# Editing a nanobody against a Paenibacillus hydrolase

A lysine on one of the target's helices sat in the middle of this site, offering a long aliphatic stem and a positively charged tip. The target was an alpha/beta fold hydrolase from an unclassified Paenibacillus, possibly a single domain of it, and the binder was a 118-residue nanobody. Nobody measured binding, so every structure and outcome here came from computational prediction.

Target sequence: MQLYETMVNNQGVYIHVAEVHRKLRNEQTSLVIIPGLSESAEDYIAIMEKLTPRHIVVITLRGRGRSDSPASGYTLEDHISDIDAAICHLELEQFVLMGYSRGVSYQLGYAVQNPERIQV

Starting nanobody: QVKLEESGGGLVQAGGSLRLSCAASGSIDDIYDIGWFRQAPGKEREFVADISWSLDSEYYADSVKGRFTIYRDNYKNTVYLQMNSLKPEDTAVYYCNADLYYTVKDYWGQGTQVTVSS

This is the structural model for those sequences.
Amino acid sequence: MQLYETMVNNQGVYIHVAEVHRKLRNEQTSLVIIPGLSESAEDYIAIMEKLTPRHIVVITLRGRGRSDSPASGYTLEDHISDIDAAICHLELEQFVLMGYSRGVSYQLGYAVQNPERIQV
Amino acid sequence: QVKLEESGGGLVQAGGSLRLSCAASGSIDDIYDIGWFRQAPGKEREFVADISWSLDSEYYADSVKGRFTIYRDNYKNTVYLQMNSLKPEDTAVYYCNADLYYTVKDYWGQGTQVTVSS
């Protein structure tokens, strides 16, 4: 298993990004996952590894898991900017966006602002 | 900064074998994995195989699974691609690629030509 982990700087807020199968990003459309508060990124990646291999990205938003927890700045737009910072860092042009729980709201906000990047 | 140098390409008959080498130098402690891509004339570059620098995992494209084997020499900073049962459709320039920890910047070798005649 090949798991990439990095911290992406979003204007001073560091966002944890985990990936599997990065070299497959051009073989099939990447799957980008926004976990909910009660879900572990590591557990989700482990389950997805047992499926057909593809590039999978898990973005942990601010205030959660291994990402920074600033004292303020938790608007919808702040969360959307975390997604955008991670996507720009990864240089992804098109991908399938998947969210769980509150992550669904943030992914929908991002998709409305960036329709050209979302594969339907 | 990482430099990659491929070698081992050449002309071979269908059904034959070749072994490609990818020698890494420079800031090799930053390498996460090394893999191989290939590009035939007029086609997009496609993934072939990948191996973790820690030797935890190997992955192959479906088109080469069972015929190609990727492995690392523990004493040399070199990754090998053993290519068996070669077919004319394996003809391409083969590139090695290194992904690094903590950045999306990757490094490519110059490529080595593999030609499989029928």

Numbering runs sequentially along each chain, without an antibody scheme. At the start, the target's Lys23 formed salt bridges with the binder's Asp33, Asp50 and Asp99 and lay against framework residues Phe37 and Phe47. Each round edited the current lead, meaning the best design so far, and was compared with it.

## Round 1: Leu100Gly

Leu100Gly in CDR3 ranked worse and was dropped. Leucine had only grazed the target's Arg22, yet the model could not place the glycine variant reliably. With so little contact to lose, the cost may have come from glycine making the loop more flexible.

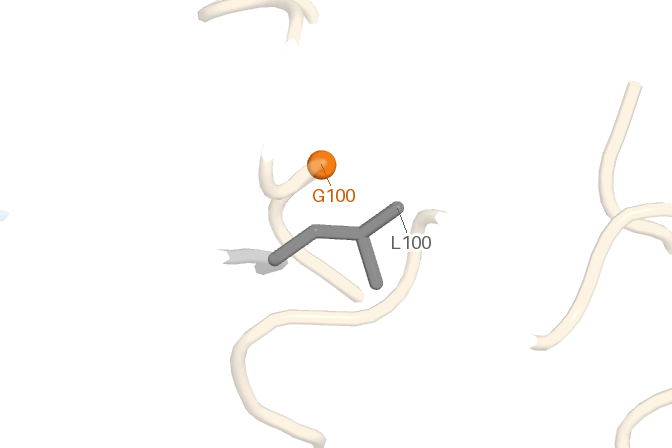
Leu100Gly, with the old side chain in gray and the new residue in orange; target residues are blue in the close-ups, but none is near enough to appear here. These views use one predicted model apiece and draw its polar contacts as dashes; a bond that most other predictions lack is treated as absent in the text.

## Round 2: Asp50Thr + Asp99Gln

Asp50Thr + Asp99Gln came out far behind in the prediction and was discarded. Both aspartates had formed salt bridges with the target's Lys23, while Asp50 in CDR2 also touched its Gln2 and Asp99 in CDR3 its Arg22. No dependable pose remained. Neutral replacements probably left the lysine's charge poorly compensated, though the edits could not be judged separately.

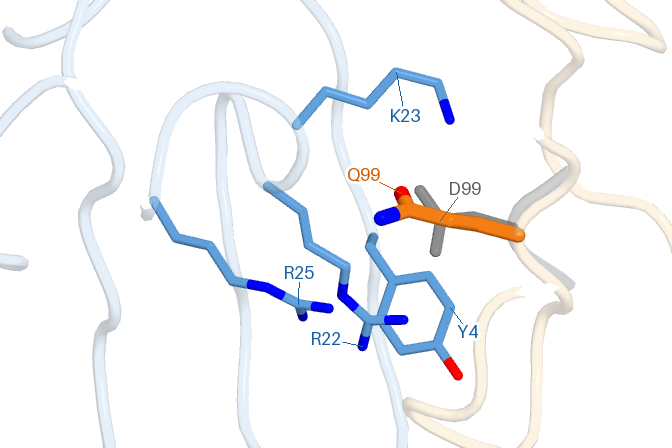
Asp99Gln with target residues Tyr4, Arg22, Lys23 and Arg25.

## Round 3: Tyr32His + Tyr102Ser

Tyr32His + Tyr102Ser was predicted to improve binding and became the current lead. In CDR1, His32 kept tyrosine's hydrogen bond to the backbone of target Leu3 and its contact with Tyr4, but gave up packing against Gln2 and Leu3. In CDR3, Tyr102 had brushed the target's Thr6, whereas serine made no lasting contact. The binder's Tyr59 also shifted from target His21 to Leu24. Less bulk may have let the loops settle, but neither edit was tested alone.

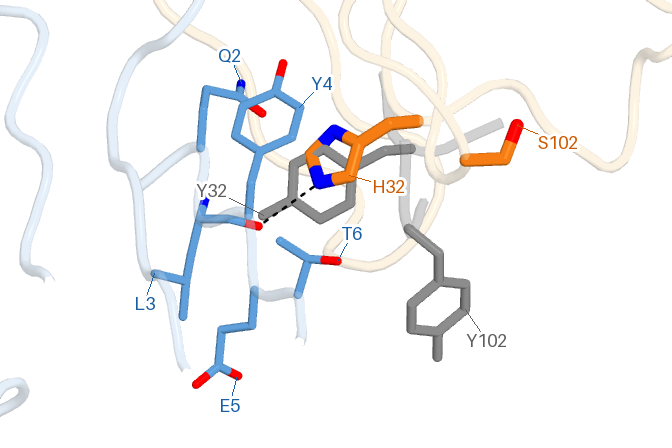
Tyr32His and Tyr102Ser with target residues Gln2, Leu3, Tyr4, Glu5 and Thr6.

## Round 4: Val104Pro

Val104Pro was predicted to destabilize the complex, so the current lead stayed. This CDR3 valine had rested against the target's His89, Leu90 and Glu91, and proline reached only Leu90 and Glu91. Meanwhile the binder's Asp99 and Leu100 gained contacts with target Arg22. That mixed exchange did not clearly explain the setback.

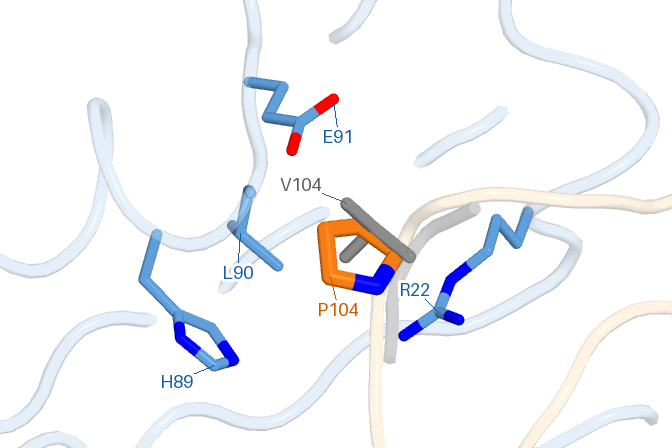
Val104Pro with target residues Arg22, His89, Leu90 and Glu91.

## Round 5: Asp33Thr

Asp33Thr in CDR1 ranked about level with the current lead and was not kept. Threonine preserved the hydrogen bond to target Tyr4, replaced the Lys23 salt bridge with a hydrogen bond, and touched Gln2. The binder's Asp50 and Asp99 gained hydrogen bonds to target Gln2 and Tyr4, respectively. With those acids still present, a hydroxyl was apparently enough at position 33.

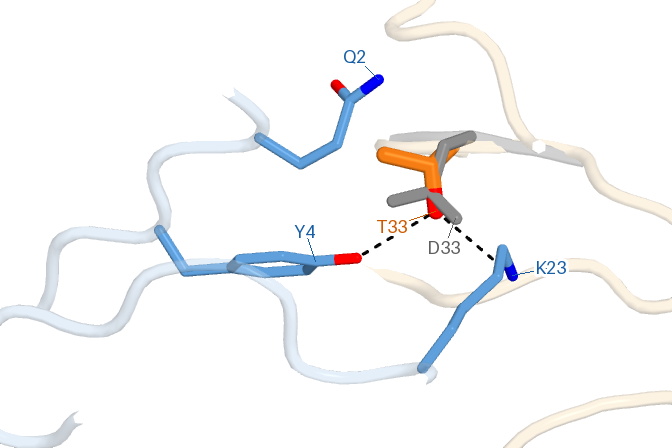
Asp33Thr with target residues Gln2, Tyr4 and Lys23.

## Round 6: Asp33Thr + Ile34Val + Leu100Glu

Asp33Thr + Ile34Val + Leu100Glu came out ahead in the prediction, and all three were carried forward. Thr33 again gave up the salt bridge, hydrogen-bonding to target Tyr4 and making a backbone hydrogen bond with Lys23. Val34, like isoleucine, hardly reached Lys23. Glu100 turned a glancing contact with target Arg22 into a backbone hydrogen bond. Since Asp33Thr alone had been neutral, the gain probably needed at least one of its companions.

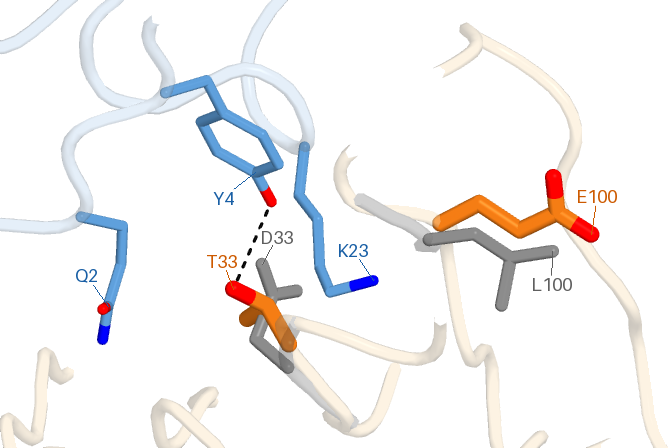
Asp33Thr and Leu100Glu with target residues Gln2, Tyr4 and Lys23.

## Round 7: Ser52Val

Ser52Val made the nanobody far less likely to bind, by the model, and was rejected. The CDR2 serine had only skimmed the target's Gln2, but with valine the pose became uncertain. A branched, nonpolar side chain may have fitted badly in a spot suited to a small hydroxyl.

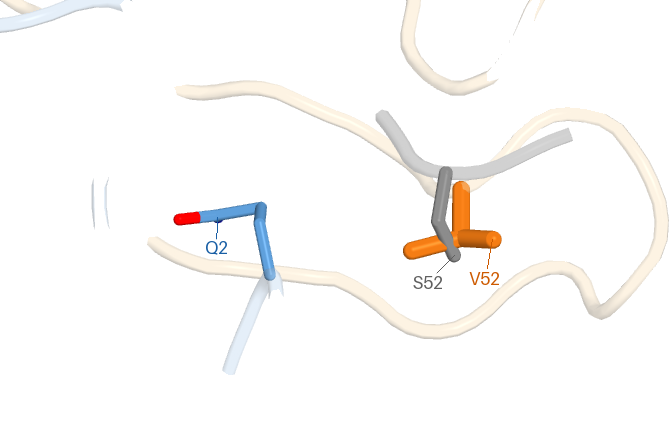
Ser52Val beside target Gln2.

## Round 8: Tyr59Leu

Tyr59Leu in CDR2 was predicted to stabilize the complex and became the current lead. Leucine met the same target residues as tyrosine: His21, Leu24 and Pro53. Around target Lys23, the binder's Thr33 gained a hydrogen bond and Asp50 a salt bridge, while Asn97 traded hydrogen bonding for packing. The smaller side chain plausibly suited this largely nonpolar patch and let the neighboring groups sit better.

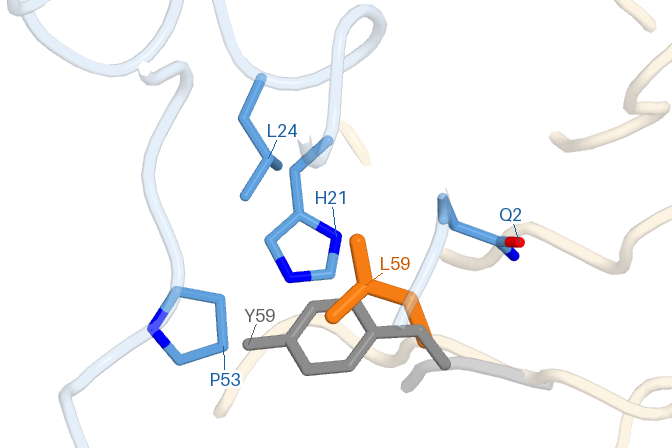
Tyr59Leu with target residues Gln2, His21, Leu24 and Pro53.

## Round 9: Thr33Val + Glu100Tyr + Val104Asn

Thr33Val + Glu100Tyr + Val104Asn ranked far worse and was dropped. Thr33 had hydrogen-bonded to target Tyr4 and Lys23, Glu100 had made a backbone hydrogen bond with Arg22, and Val104 had leaned on Leu90 and Glu91. The variant had no trustworthy pose. Removing the hydroxyl at 33, adding bulk at 100 or putting an amide against the target's leucine could each have contributed.

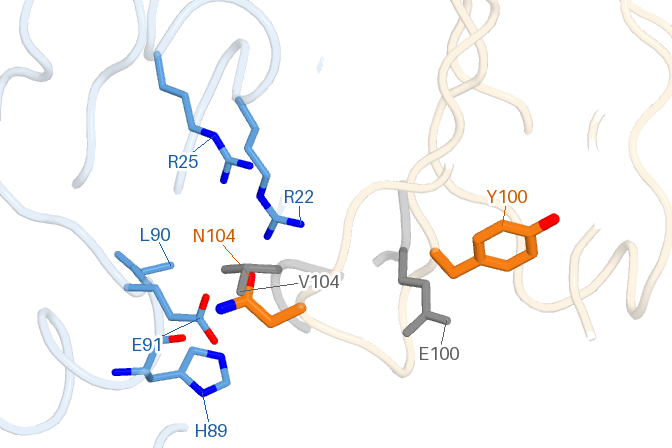
Val104Asn and Glu100Tyr, overlaid on the earlier design's pose, with target residues Arg22, Arg25, His89, Leu90 and Glu91.

## Round 10: Asn97Asp + Ser102Thr + Asp106Tyr

Asn97Asp + Ser102Thr + Asp106Tyr, all in CDR3, was predicted to impair binding severely and was set aside. Asp97 added a salt bridge to asparagine's packing against target Lys23, but the binder's Asp99 lost its own. Tyr106 abandoned the salt bridge with target Arg25 and lay against Lys23, while position 102 stayed marginal. The new acid seemed merely to displace an existing partner, and losing the Arg25 pairing may have added to the cost.

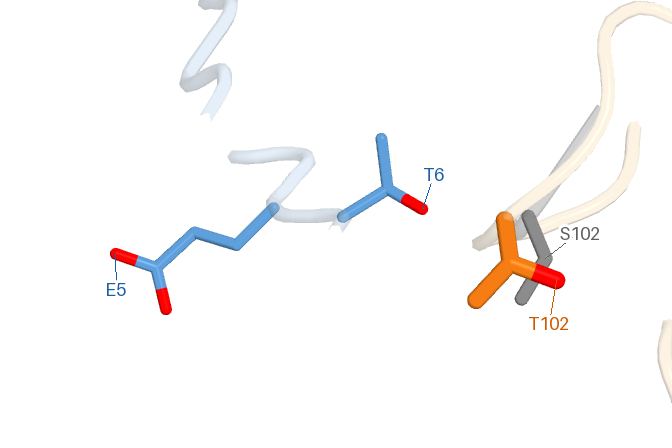
Ser102Thr with target residues Glu5 and Thr6.

## Round 11: Leu59Tyr + Tyr101Ala

Leu59Tyr + Tyr101Ala left predicted binding about unchanged, and the current lead stayed. Tyr59 kept contact with target His21 and Leu24 but not Pro53, and the Lys23 interactions that the binder's Thr33 and Asp50 had gained in round 8 disappeared. In CDR3, Ala101 exchanged tyrosine's packing against target Tyr4 and Glu5 for a backbone hydrogen bond with Arg22. A benefit from alanine may have offset the return to tyrosine at 59.

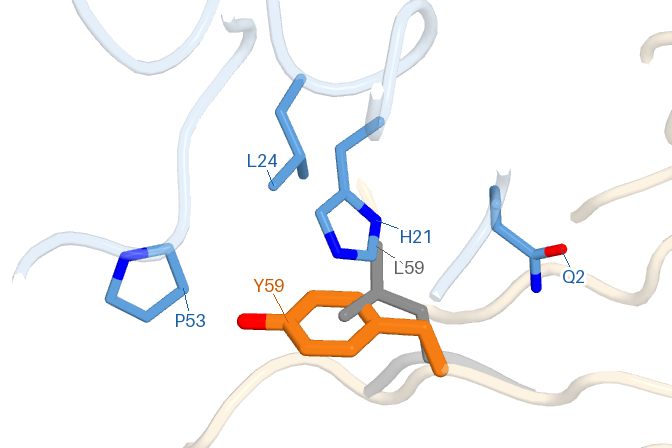
Leu59Tyr with target residues Gln2, His21, Leu24 and Pro53.

## Round 12: Tyr101Ala + Val104Pro

Tyr101Ala + Val104Pro was more likely to bind, by the model, and took over as the current lead. Ala101 again swapped contact with target Tyr4 and Glu5 for the backbone hydrogen bond with Arg22, and the binder's Ser52 gained a hydrogen bond to target Gln2. Pro104 matched valine's contacts with Leu90 and Glu91. Unlike in round 4, valine had no His89 contact left to lose. Alanine may have driven the gain, or proline may have suited the altered loop.

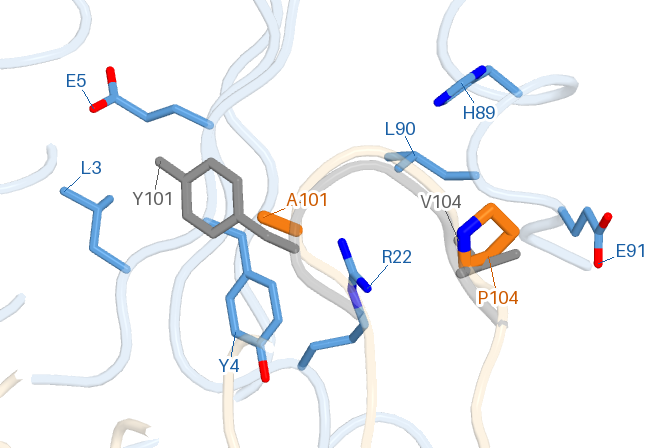
Val104Pro and Tyr101Ala with target residues Leu3, Tyr4, Glu5, Arg22, His89, Leu90 and Glu91.

## Round 13: His32Val + Asp99Gln

His32Val + Asp99Gln was predicted to destabilize the complex sharply and was discarded. His32 had hydrogen-bonded to the target's Leu3 backbone and touched Tyr4, while Asp99 had linked Tyr4 and Lys23 through a hydrogen bond and a salt bridge. The model found no convincing pose. Valine's side chain cannot hydrogen-bond and glutamine has no charge, so either could have mattered. As in round 2, Asp99Gln was not isolated.

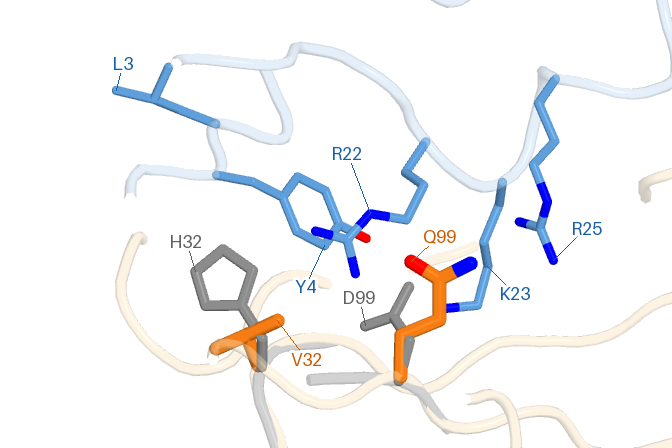
Asp99Gln and His32Val, overlaid on the earlier design's pose, with target residues Leu3, Tyr4, Arg22, Lys23 and Arg25.

## Round 14: Gly35Trp + Asp50Gln + Pro104Trp

Gly35Trp + Asp50Gln + Pro104Trp fell far behind in the prediction and was not kept. Gly35 in CDR1 had sat just within reach of target Lys23, Asp50 had bonded to both Lys23 and Gln2, and Pro104 had rested on Leu90 and Glu91. The variant could not be positioned reliably. Crowding by the tryptophans and loss of an acid beside the lysine were both plausible causes.

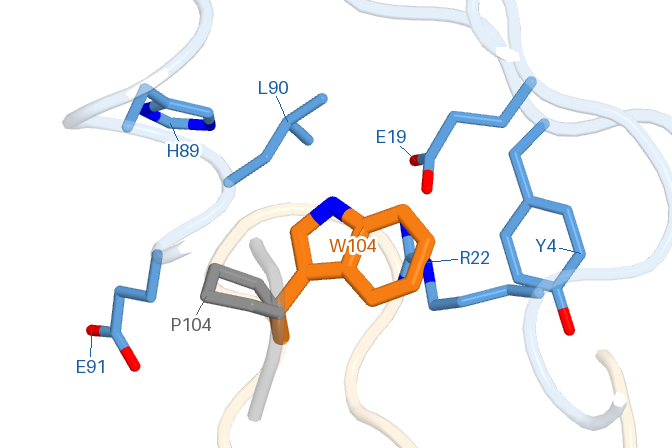
Pro104Trp, overlaid on the earlier design's pose, with target residues Tyr4, Glu19, Arg22, His89, Leu90 and Glu91.

## Round 15: Ile51Val + Ser52Tyr + Glu100Ile

Ile51Val + Ser52Tyr + Glu100Ile ranked much worse, leaving the current lead in place. Tyr52 replaced serine's hydrogen bond to target Gln2 with bonds to the Met1 and Leu3 backbone, and lay against Met1 and Gln2. Position 51 stayed peripheral, and Ile100 kept the backbone hydrogen bond with target Arg22. However, the binder's Asp50 lost its salt bridge to Lys23, and Thr33 its backbone hydrogen bond there. New contacts at the rim may have come at the center's expense.

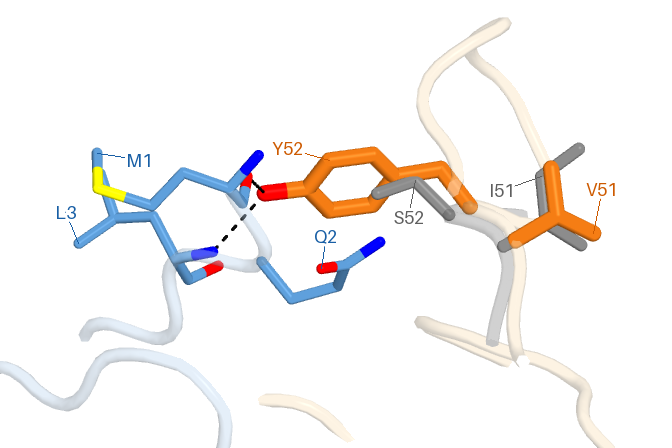
Ser52Tyr and Ile51Val with target residues Met1, Gln2 and Leu3.

## Round 16: Thr33Ala + Thr103Lys

Thr33Ala + Thr103Lys was predicted to impair binding and was dropped. Ala33 retained the backbone hydrogen bond with target Lys23 but lost threonine's side-chain bonds to Tyr4 and Lys23. In CDR3, Lys103 kept the backbone hydrogen bond with target Arg22, while the binder's Ser52 lost its bond to Gln2. The missing hydroxyl, or a positive charge near the arginine, could have explained the decline.

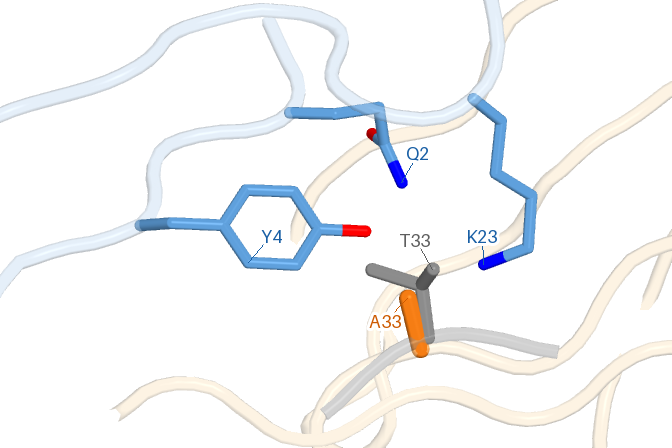
Thr33Ala with target residues Gln2, Tyr4 and Lys23.

## The resulting design

The best design was the one from round 12, carrying Tyr32His + Asp33Thr + Ile34Val + Tyr59Leu + Leu100Glu + Tyr101Ala + Tyr102Ser + Val104Pro. It ranked far better than the start, and its interface was predicted with confidence.

Final nanobody: QVKLEESGGGLVQAGGSLRLSCAASGSIDDIHTVGWFRQAPGKEREFVADISWSLDSELYADSVKGRFTIYRDNYKNTVYLQMNSLKPEDTAVYYCNADEASTPKDYWGQGTQVTVSS

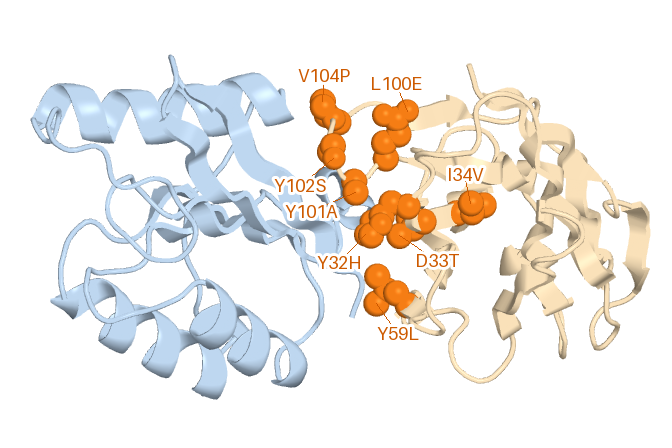
The whole final complex, with the target in pale blue, the binder in pale orange and side chains that differ from the start as orange spheres.

## What this target wants from a binder

The predictions favored surrounding the target's Lys23 with acids at binder positions 50 and 99, a hydrogen-bonding side chain such as threonine at 33, and the unchanged Phe37 and Phe47. Along the target's N-terminal stretch, the best design used His32 for the Leu3 backbone and Tyr4, and small serines at 52 and 57 for Gln2. Leucine at 59 was preferred over tyrosine against target His21, Leu24 and Pro53.

In CDR3, the favored arrangement held target Arg22 through backbone hydrogen bonds from Glu100, Ala101 and Thr103, with small residues at 101 and 102. A compact nonpolar residue at 104 covered target Leu90 and Glu91, although proline's value depended on context, and Asp106 paired with target Arg25.

The predictions argued against glycine at 100 and valine at 52. Variants that neutralized Asp50, Asp99 or Asp106, removed the polar group at 33, or added large aromatics at 35, 52 or 104 also fared poorly, though always alongside other edits.